Substitutions in a minibinder against fructose-6-phosphate aldolase

The target was fructose-6-phosphate aldolase from Enterococcus faecium, possibly a single domain of it, with this sequence: MEFMLDTINLEAIRKYQKILPVAGVTSNPSIVKQAGKIDFFAQMKEIKKTIGQASLHGQVVGQTTEEMLEDAQTIVQQLGQETFIKIPVNEAGLAAIKQLKQANYRITATAIYTEFQGYLAIAAGADYLAPYY

The starting binder had this sequence: YSLLVVISEKDGGIIIDIYQTGGDLTREELVALGKELVRRLRKDFSVELLSETAARVTVKTVKDLLKVVSILYKFYNEVNN

Here is the predicted structure of the unmutated complex.
């Protein structure tokens, strides 16, 4: 049984970490809407310091495979190679998962609504599957 | 058999999204387990179905969050033991 927090609020993260075995922190669509703000990576760096051994999952904002690859490089550069890159399971995302996995990135496939999407994400090399959001 | 529990906050509430995972279980088996889990949760909480295998419980306090987690932990152990 695993617990994930879907928030970037440090006070909330600290609250739940005191009482639950938090395995990781993940971004959500509202966090992606904020991704154009310069403080997004500063906030994510503070979260990383707070969560210790728990995993951090940062979502790509690009819509094309190439944009997703660039986003992944930026996320790892800012947050470290252990950071999971959240990639939506669509045509562009599946191609990005395959290429990033060849480069030993850690991948969370997200926006999975069907068993077939889950199959394709695993076949592309995703390390984790996140149910849709 | 396992559970993924995703916790978020909205409008002063704690949202608890519960996803079932089971490497060797069929979809039919996961759906049946999901129905039983929902039945147990509904004894004390309002449960929204996200899918046939996923549910949402919204609570207002950490005390109620821990009560929900206790139900999930008991169910998880019963299925795996």
């Amino acid at each position: 049984m695993e617990f994930m927090l879907d928030t970037i609020n440090l006070e909330a993260i600290r609250k739940y970490q005191k009482i639950l075995p938090v395995a990781g922190v993940t971004s959500n669509p509202s966090i992606v809407k904020q991704a154009g703000k310069i403080d997004f990576f500063a906030q994510m760096k503070e979260i990383k310091k707070t969560i210790g051994q728990a995993s951090l999952h940062g979502q790509v904002v690009g819509q094309t495979t190439e944009e997703m690859l660039e986003d992944a490089q930026t996320i790892v550069q800012q947050l470290g190679q252990e950071t999971f890159i959240k990639i939506p399971v669509n045509e562009a995302g599946l191609a990005a998962i395959k290429q990033l996995k060849q480069a030993n990135y850690r991948i969370t496939a997200t926006a999975i609504y069907t068993e077939f999407q889950g199959y394709l994400a695993i076949a592309a090399g995703a390390d984790y599957l996140a149910p849709y959001y | 058999y396992s559970l993924l529990v995703v916790i978020s906050e909205k409008d002063g509430g704690i949202i608890i999204d519960i996803y079932q995972t089971g490497g060797d279980l069929t979809r039919e088996e996961l759906v049946a387990l999901g129905k039983e889990l929902v039945r147990r949760l509904r004894k004390d909480f309002s449960v929204e179905l996200l899918s046939e295998t996923a549910a949402r419980v919204t609570v207002k306090t950490v005390k109620d969050l821990l009560k929900v987690v206790s139900i999930l932990y008991k169910f998880y152990n019963e299925v795996n033991n």

All structures and binding effects described here are computed estimates that only experiment could confirm.

The first mutant, with the starting binder as its template, was V6->E + E9->K. Both sat on the binder's first strand, where V6 rested against target Y133, and E9 formed a salt bridge with target K15 while hydrogen-bonding to and packing against Y16. The predicted direction of binding was steeply downward. No reliable pose emerged, so new contacts could not be assigned. Lysine facing target K15 may have been repelled, and glutamate may have suited a nonpolar contact poorly. The template was kept.

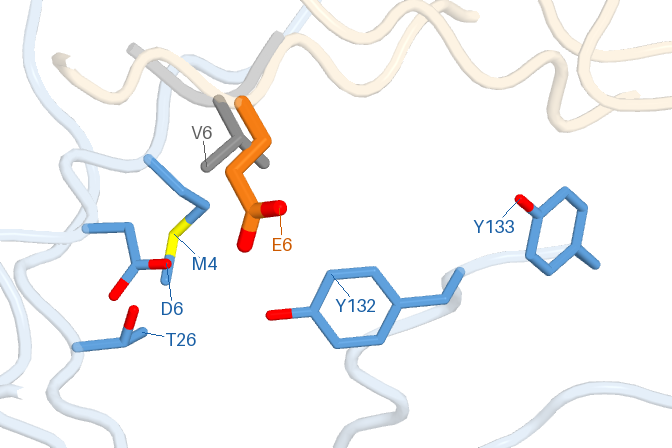
V6->E near target Y132 and Y133, with the old side chain in gray, the new one in orange and target residues in blue. Throughout, dashed lines are the polar contacts of just the one model drawn; the discussion ignores those that don't recur across predictions.

In Y19->F + L66->Q, binder Y19 on the second strand lay against target P131, while L66 on the second helix only grazed target I19 and L20. With this pair, predicted binding got better. F19 reached target Y132 and Y133 as well as P131, and Q66 just brushed I19. Removing the hydroxyl may have let the ring settle against this loop, though neither substitution was tested alone. This mutant became the template.

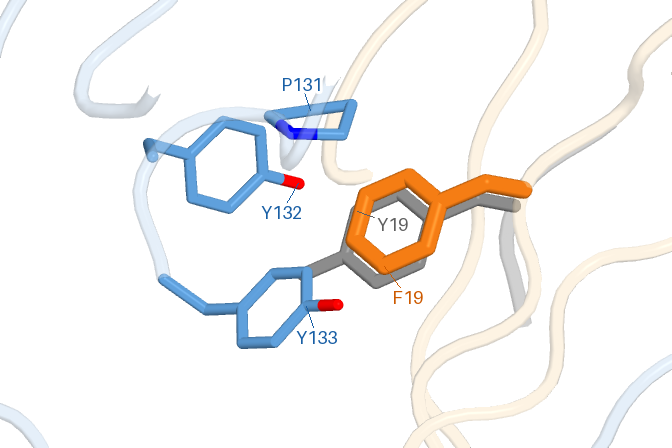
Y19->F beside target P131, Y132 and Y133.

S2->D + F19->H changed the binder's hydrogen bond donor or acceptor to the backbone of target M1, along with the ring lying on target P131, Y132 and Y133. When these went into the binder, predicted affinity fell. D2 kept the hydrogen bond, but H19 touched only Y132. The smaller, more polar ring probably covered the loop less well, although the new charge at position 2 could also have contributed. Neither was retained.

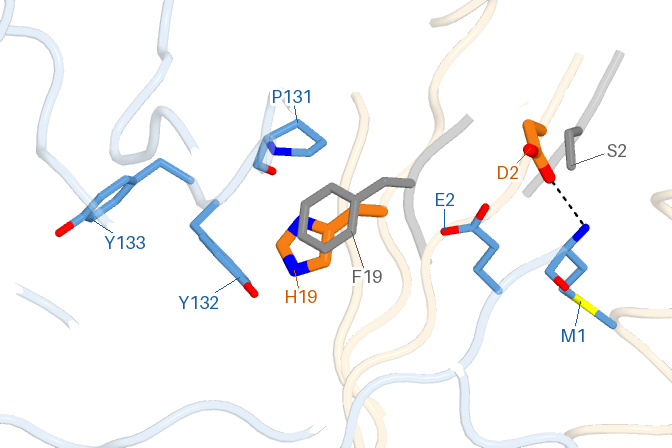
S2->D + F19->H with target M1, E2 and P131 to Y133.

R27->F + L65->K altered both binder helices. R27, on the first, formed a salt bridge with target E115, and L65, on the second, packed against target Y16. Modelled binding moved sharply downward. F27 found no lasting contact, while K65 lay against target Y16 and L20. Losing an ion pair and bringing a charge to a hydrophobic surface were both plausible costs, and the template stood.

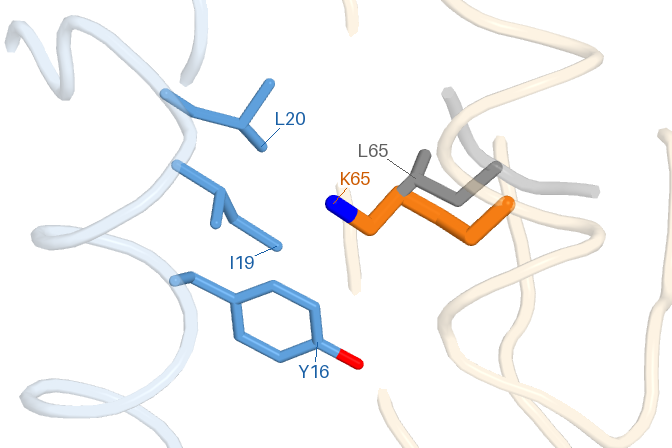
L65->K with target Y16, I19 and L20.

V62->L enlarged a residue on the binder's second helix that touched target K15 and I19. Here predicted binding stayed about where it was. L62 added target Y16 to its contacts, and binder Q66 settled against target I19. The site seemed to have room for the larger side chain without rewarding it, and valine was kept.

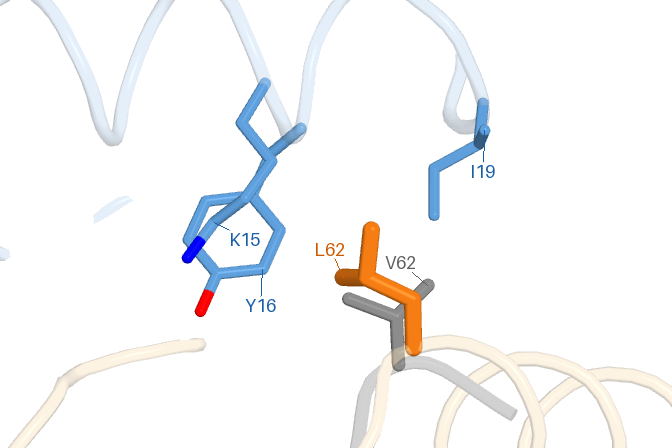
V62->L with target K15, Y16 and I19.

L4->Y + Y73->F involved binder L4, on the first strand against target E2 and Y133, and Y73, on the second helix against target M1. With both in place, computed affinity fell. Y4 lay on target M4 and P131 instead, and F73 still touched M1, but binder V5 lost its contact with M1. The bulky ring at position 4 may have disturbed the strand's fit, though the lost hydroxyl at 73 could not be ruled out. The mutant was set aside.

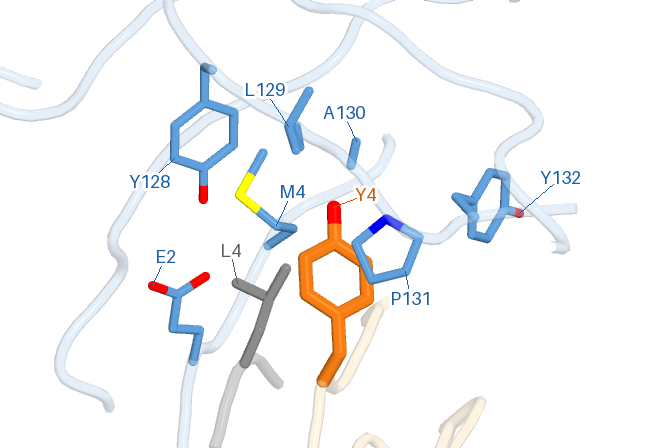
L4->Y with target E2, M4 and Y128 to Y132.

F19->Y + Y76->V restored the hydroxyl to the binder ring lying on target P131, Y132 and Y133, and shortened a second-helix residue that touched target M1. The predicted direction was essentially level. Y19 held P131 and Y132, while V76 made no persistent contact. Binder L72 and Y73 picked up target M1 and F3 respectively, perhaps compensating, and binder V6 moved from target Y133 to Y132. The result cautioned against crediting the earlier gain to Y19->F alone. The template did not change.

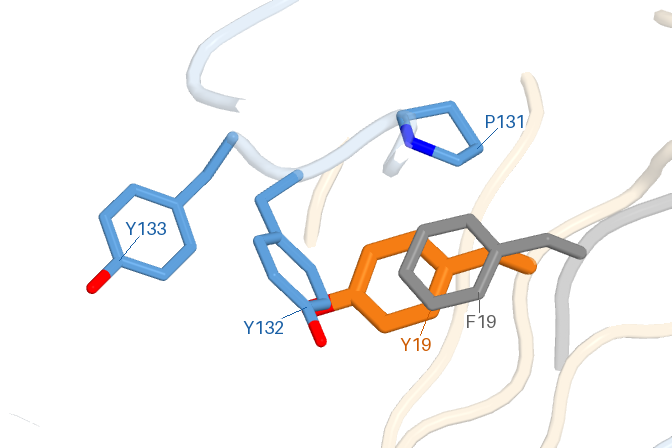
F19->Y beside target P131, Y132 and Y133.

I14->V trimmed a residue on the binder's second strand that packed against target Y16. As for predicted binding, it remained much the same. V14 scarcely reached Y16, suggesting that this contact contributed little. Isoleucine stayed in the template.

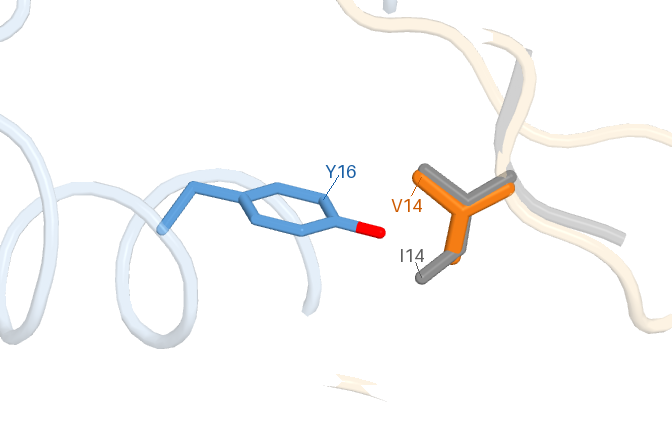
I14->V beside target Y16.

I7->R replaced a first-strand binder residue whose backbone hydrogen-bonded to target M4 and D6 and whose side chain packed against target L5 and Y16. With arginine there, predicted affinity fell steeply. R7 formed a salt bridge with D6, but the original backbone bonds and packing disappeared. The pose shifted, and binder S2 took over from L3 in pairing with target E2. A long, charged side chain apparently could not occupy the hydrophobic site, and one ion pair did not repay the disrupted strand pairing. The substitution was dropped.

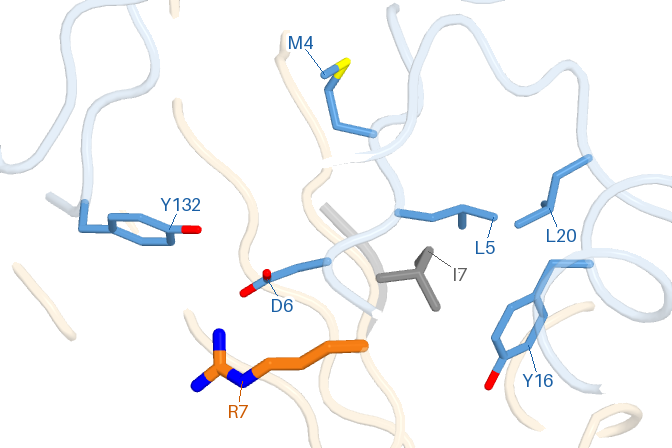
I7->R with target M4, L5, D6 and Y16.

F19->M exchanged the binder ring on target P131, Y132 and Y133 for an unbranched side chain. Computed binding moved upward. M19 lay against target A130, P131 and Y132. Binder L4 gained target Y128 and A130, and binder D17 gained a hydrogen bond to Y132, although binder V6 lost Y133. Flexible, nonpolar methionine probably followed the loop's contour better than a rigid ring and let its neighbors close in. This mutant became the template.

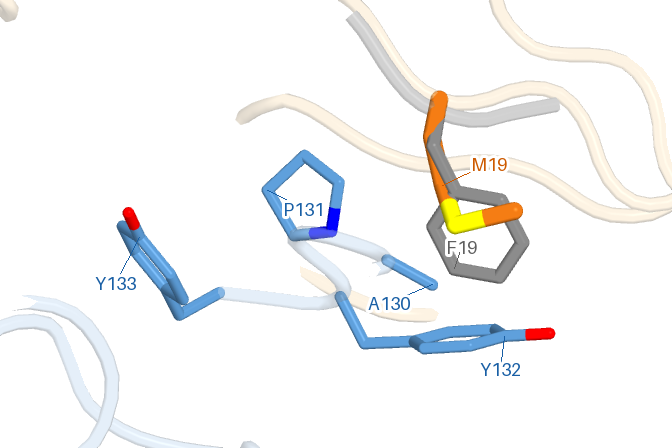
F19->M beside target A130, P131, Y132 and Y133.

E9->G removed the binder side chain that paired with target K15 and both hydrogen-bonded to and leaned on Y16. In this case predicted binding got worse. G9 merely brushed target D6, and binder D17 stopped packing against target Y132. The lost glutamate interactions were the likely cause, perhaps with some loosening of the strand by glycine. E9 was retained.

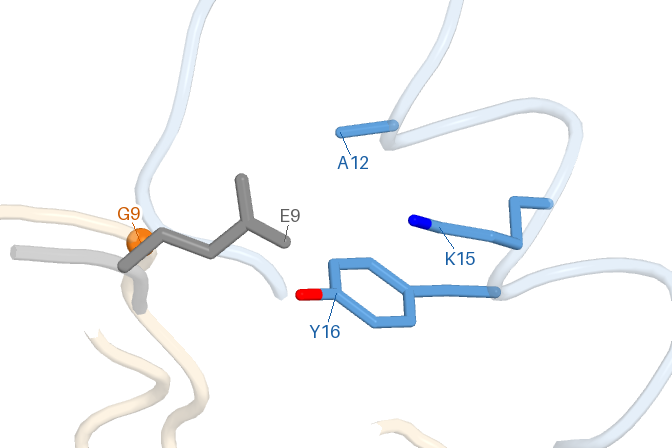
E9->G with target A12, K15 and Y16.

L3->N + L4->F changed neighbors on the binder's first strand. L3 packed against target M1 and paired with the backbone of E2, while L4 touched target E2, Y128 and A130. Once these were introduced, modelled affinity dropped greatly. N3 kept its predecessor's contacts, and F4 lay on target M4, Y128 and P131. Despite some new packing elsewhere, binder D17 lost target Y132 and binder M19 lost A130. The ring may have crowded the loop, and asparagine may have been a poor partner for M1. The template stood.

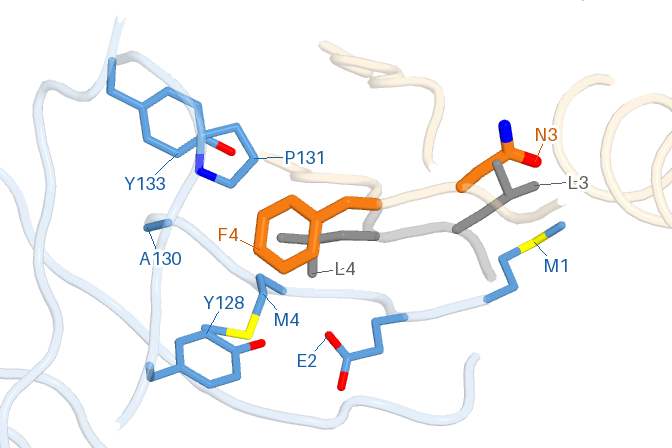
L3->N + L4->F with target M1, E2, M4, Y128, A130 and P131.

M19->Y + T21->I lay on the binder's second strand, where M19 covered target A130, P131 and Y132, and T21 touched P131. The predicted direction was downward. Y19 missed A130, and I21 hardly met P131. Binder L4 lost target Y128 and A130, and binder D17 lost its hydrogen bond to Y132. This reversal of the contacts gained with methionine suggested that the ring was at least partly responsible. Neither substitution was carried forward.

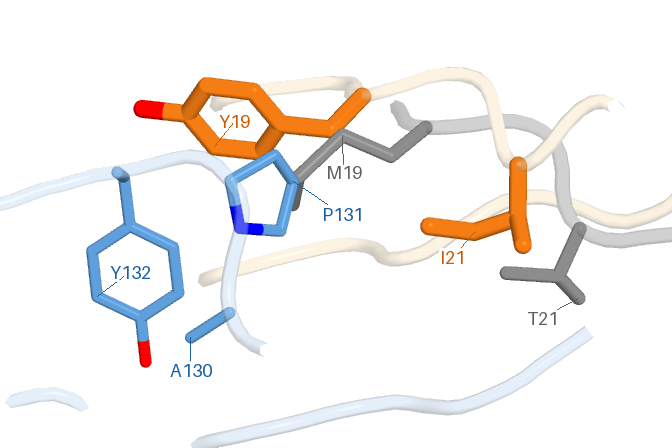
M19->Y + T21->I beside target A130, P131 and Y132.

L4->M + R27->K was a chemically conservative pair. Binder L4 touched target E2, Y128 and A130, and in this template R27 lay against target E115 and hydrogen-bonded to the backbone of Y133. Predicted binding got much worse. Binder M4 only skimmed target E2 and M4, and K27 held no stable contact. Binder M19, T21 and S51 also lost interactions with the target loop. Leucine's branched shape and arginine's guanidinium group may have mattered beyond hydrophobicity and charge, but their shares could not be separated. The template was kept.

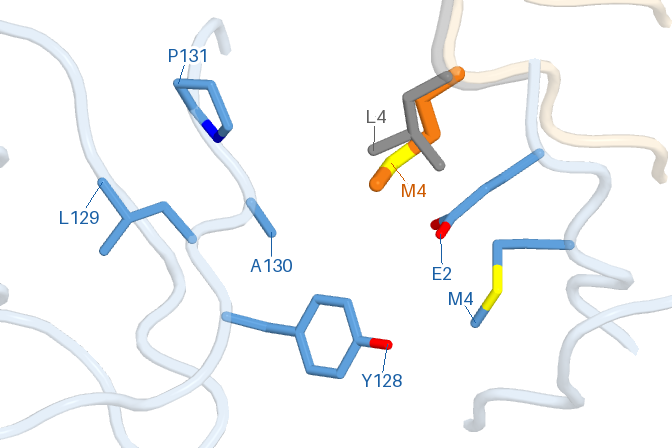
L4->M with target E2, M4 and Y128 to P131.

L3->Q altered only the binder residue that packed against target M1 and paired with the backbone of E2. With glutamine in place, predicted affinity fell. The backbone bond survived, but the M1 contact did not, and binder L4 and D17 lost target Y128 and Y132 respectively. A polar amide was probably a poorer match for methionine than leucine had been. L3 was retained.

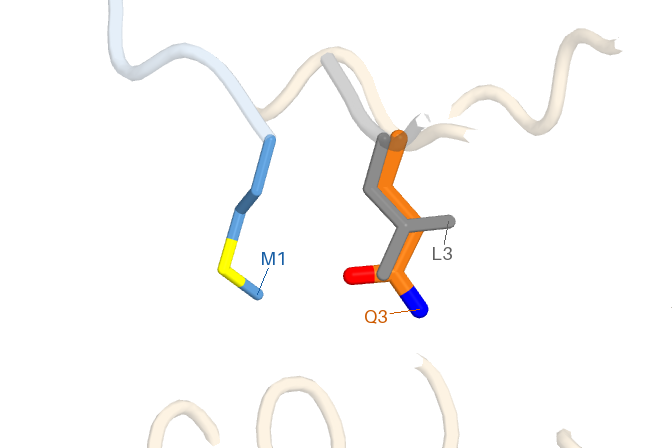
L3->Q beside target M1.

L65->Y + L72->M lay on the binder's second helix, with L65 against target Y16 and L72 barely reaching target M1. Computed binding moved far downward. Y65 touched target Y16, I19 and L20, while M72 remained marginal. These contacts did not explain the loss, though tyrosine may have been too bulky for the space. The mutant was discarded.

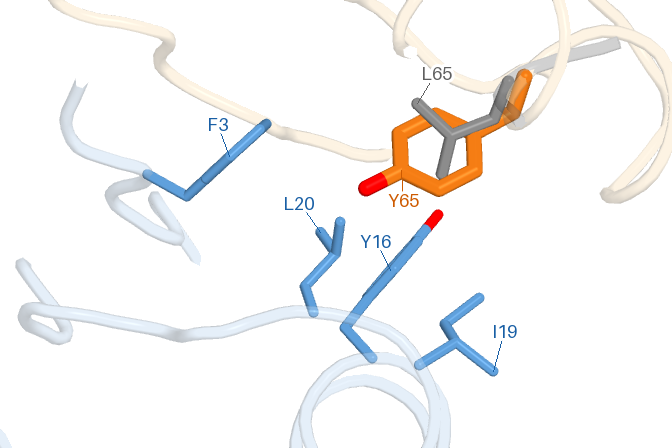
L65->Y with target F3, Y16, I19 and L20.

E9->V + S51->V replaced two polar binder residues. E9 engaged target K15 and Y16, while S51, in a loop, hydrogen-bonded to the backbone of target Y132 and packed against Y133. For this pair, predicted binding got much worse. V9 kept only packing against Y16, and V51 had no consistent contact. Binder I7 lost target Y16, and binder L4 lost Y128 and A130. Valine's inability to replace the polar bonds at either site was a likely reason, and the template stood.

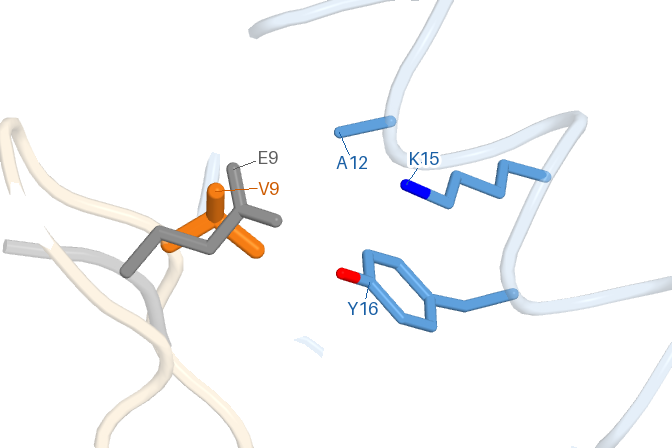
E9->V with target A12, K15 and Y16.

The best design was the template carrying Y19->M + L66->Q relative to the start. It was predicted to bind far better than the starting binder, with a confidently modelled interface. Its sequence was: YSLLVVISEKDGGIIIDIMQTGGDLTREELVALGKELVRRLRKDFSVELLSETAARVTVKTVKDLQKVVSILYKFYNEVNN

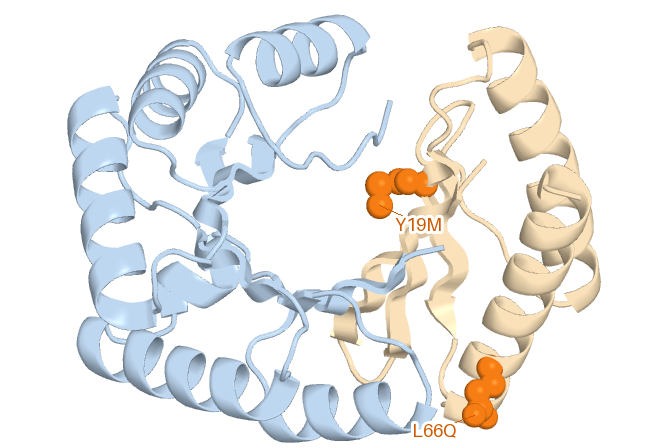
The final complex, with the target in pale blue, the binder in pale orange and the side chains that differ from the start as orange spheres.

Overall, the predictions favored a binder whose first strand paired with the backbone of target E2, M4 and D6 through L3, V5 and I7. Single substitutions supported nonpolar side chains at binder positions 3 and 7, and glutamate at 9 to meet target K15 and Y16. Against the target loop from Y128 to Y133, they favored flexible methionine at binder position 19 over an aromatic ring, with binder D17 hydrogen-bonding to target Y132.

Paired substitutions gave less certain support for keeping binder L4 against that loop, R27 and S51 for polar bonds to its backbone, and L65 against target Y16. Binder positions 14 and 62 tolerated small aliphatic changes. The predictions argued against charge in hydrophobic sites, rings at binder positions 4 and 65, and removal of the polar anchors. Touching more target residues did not by itself improve predicted binding.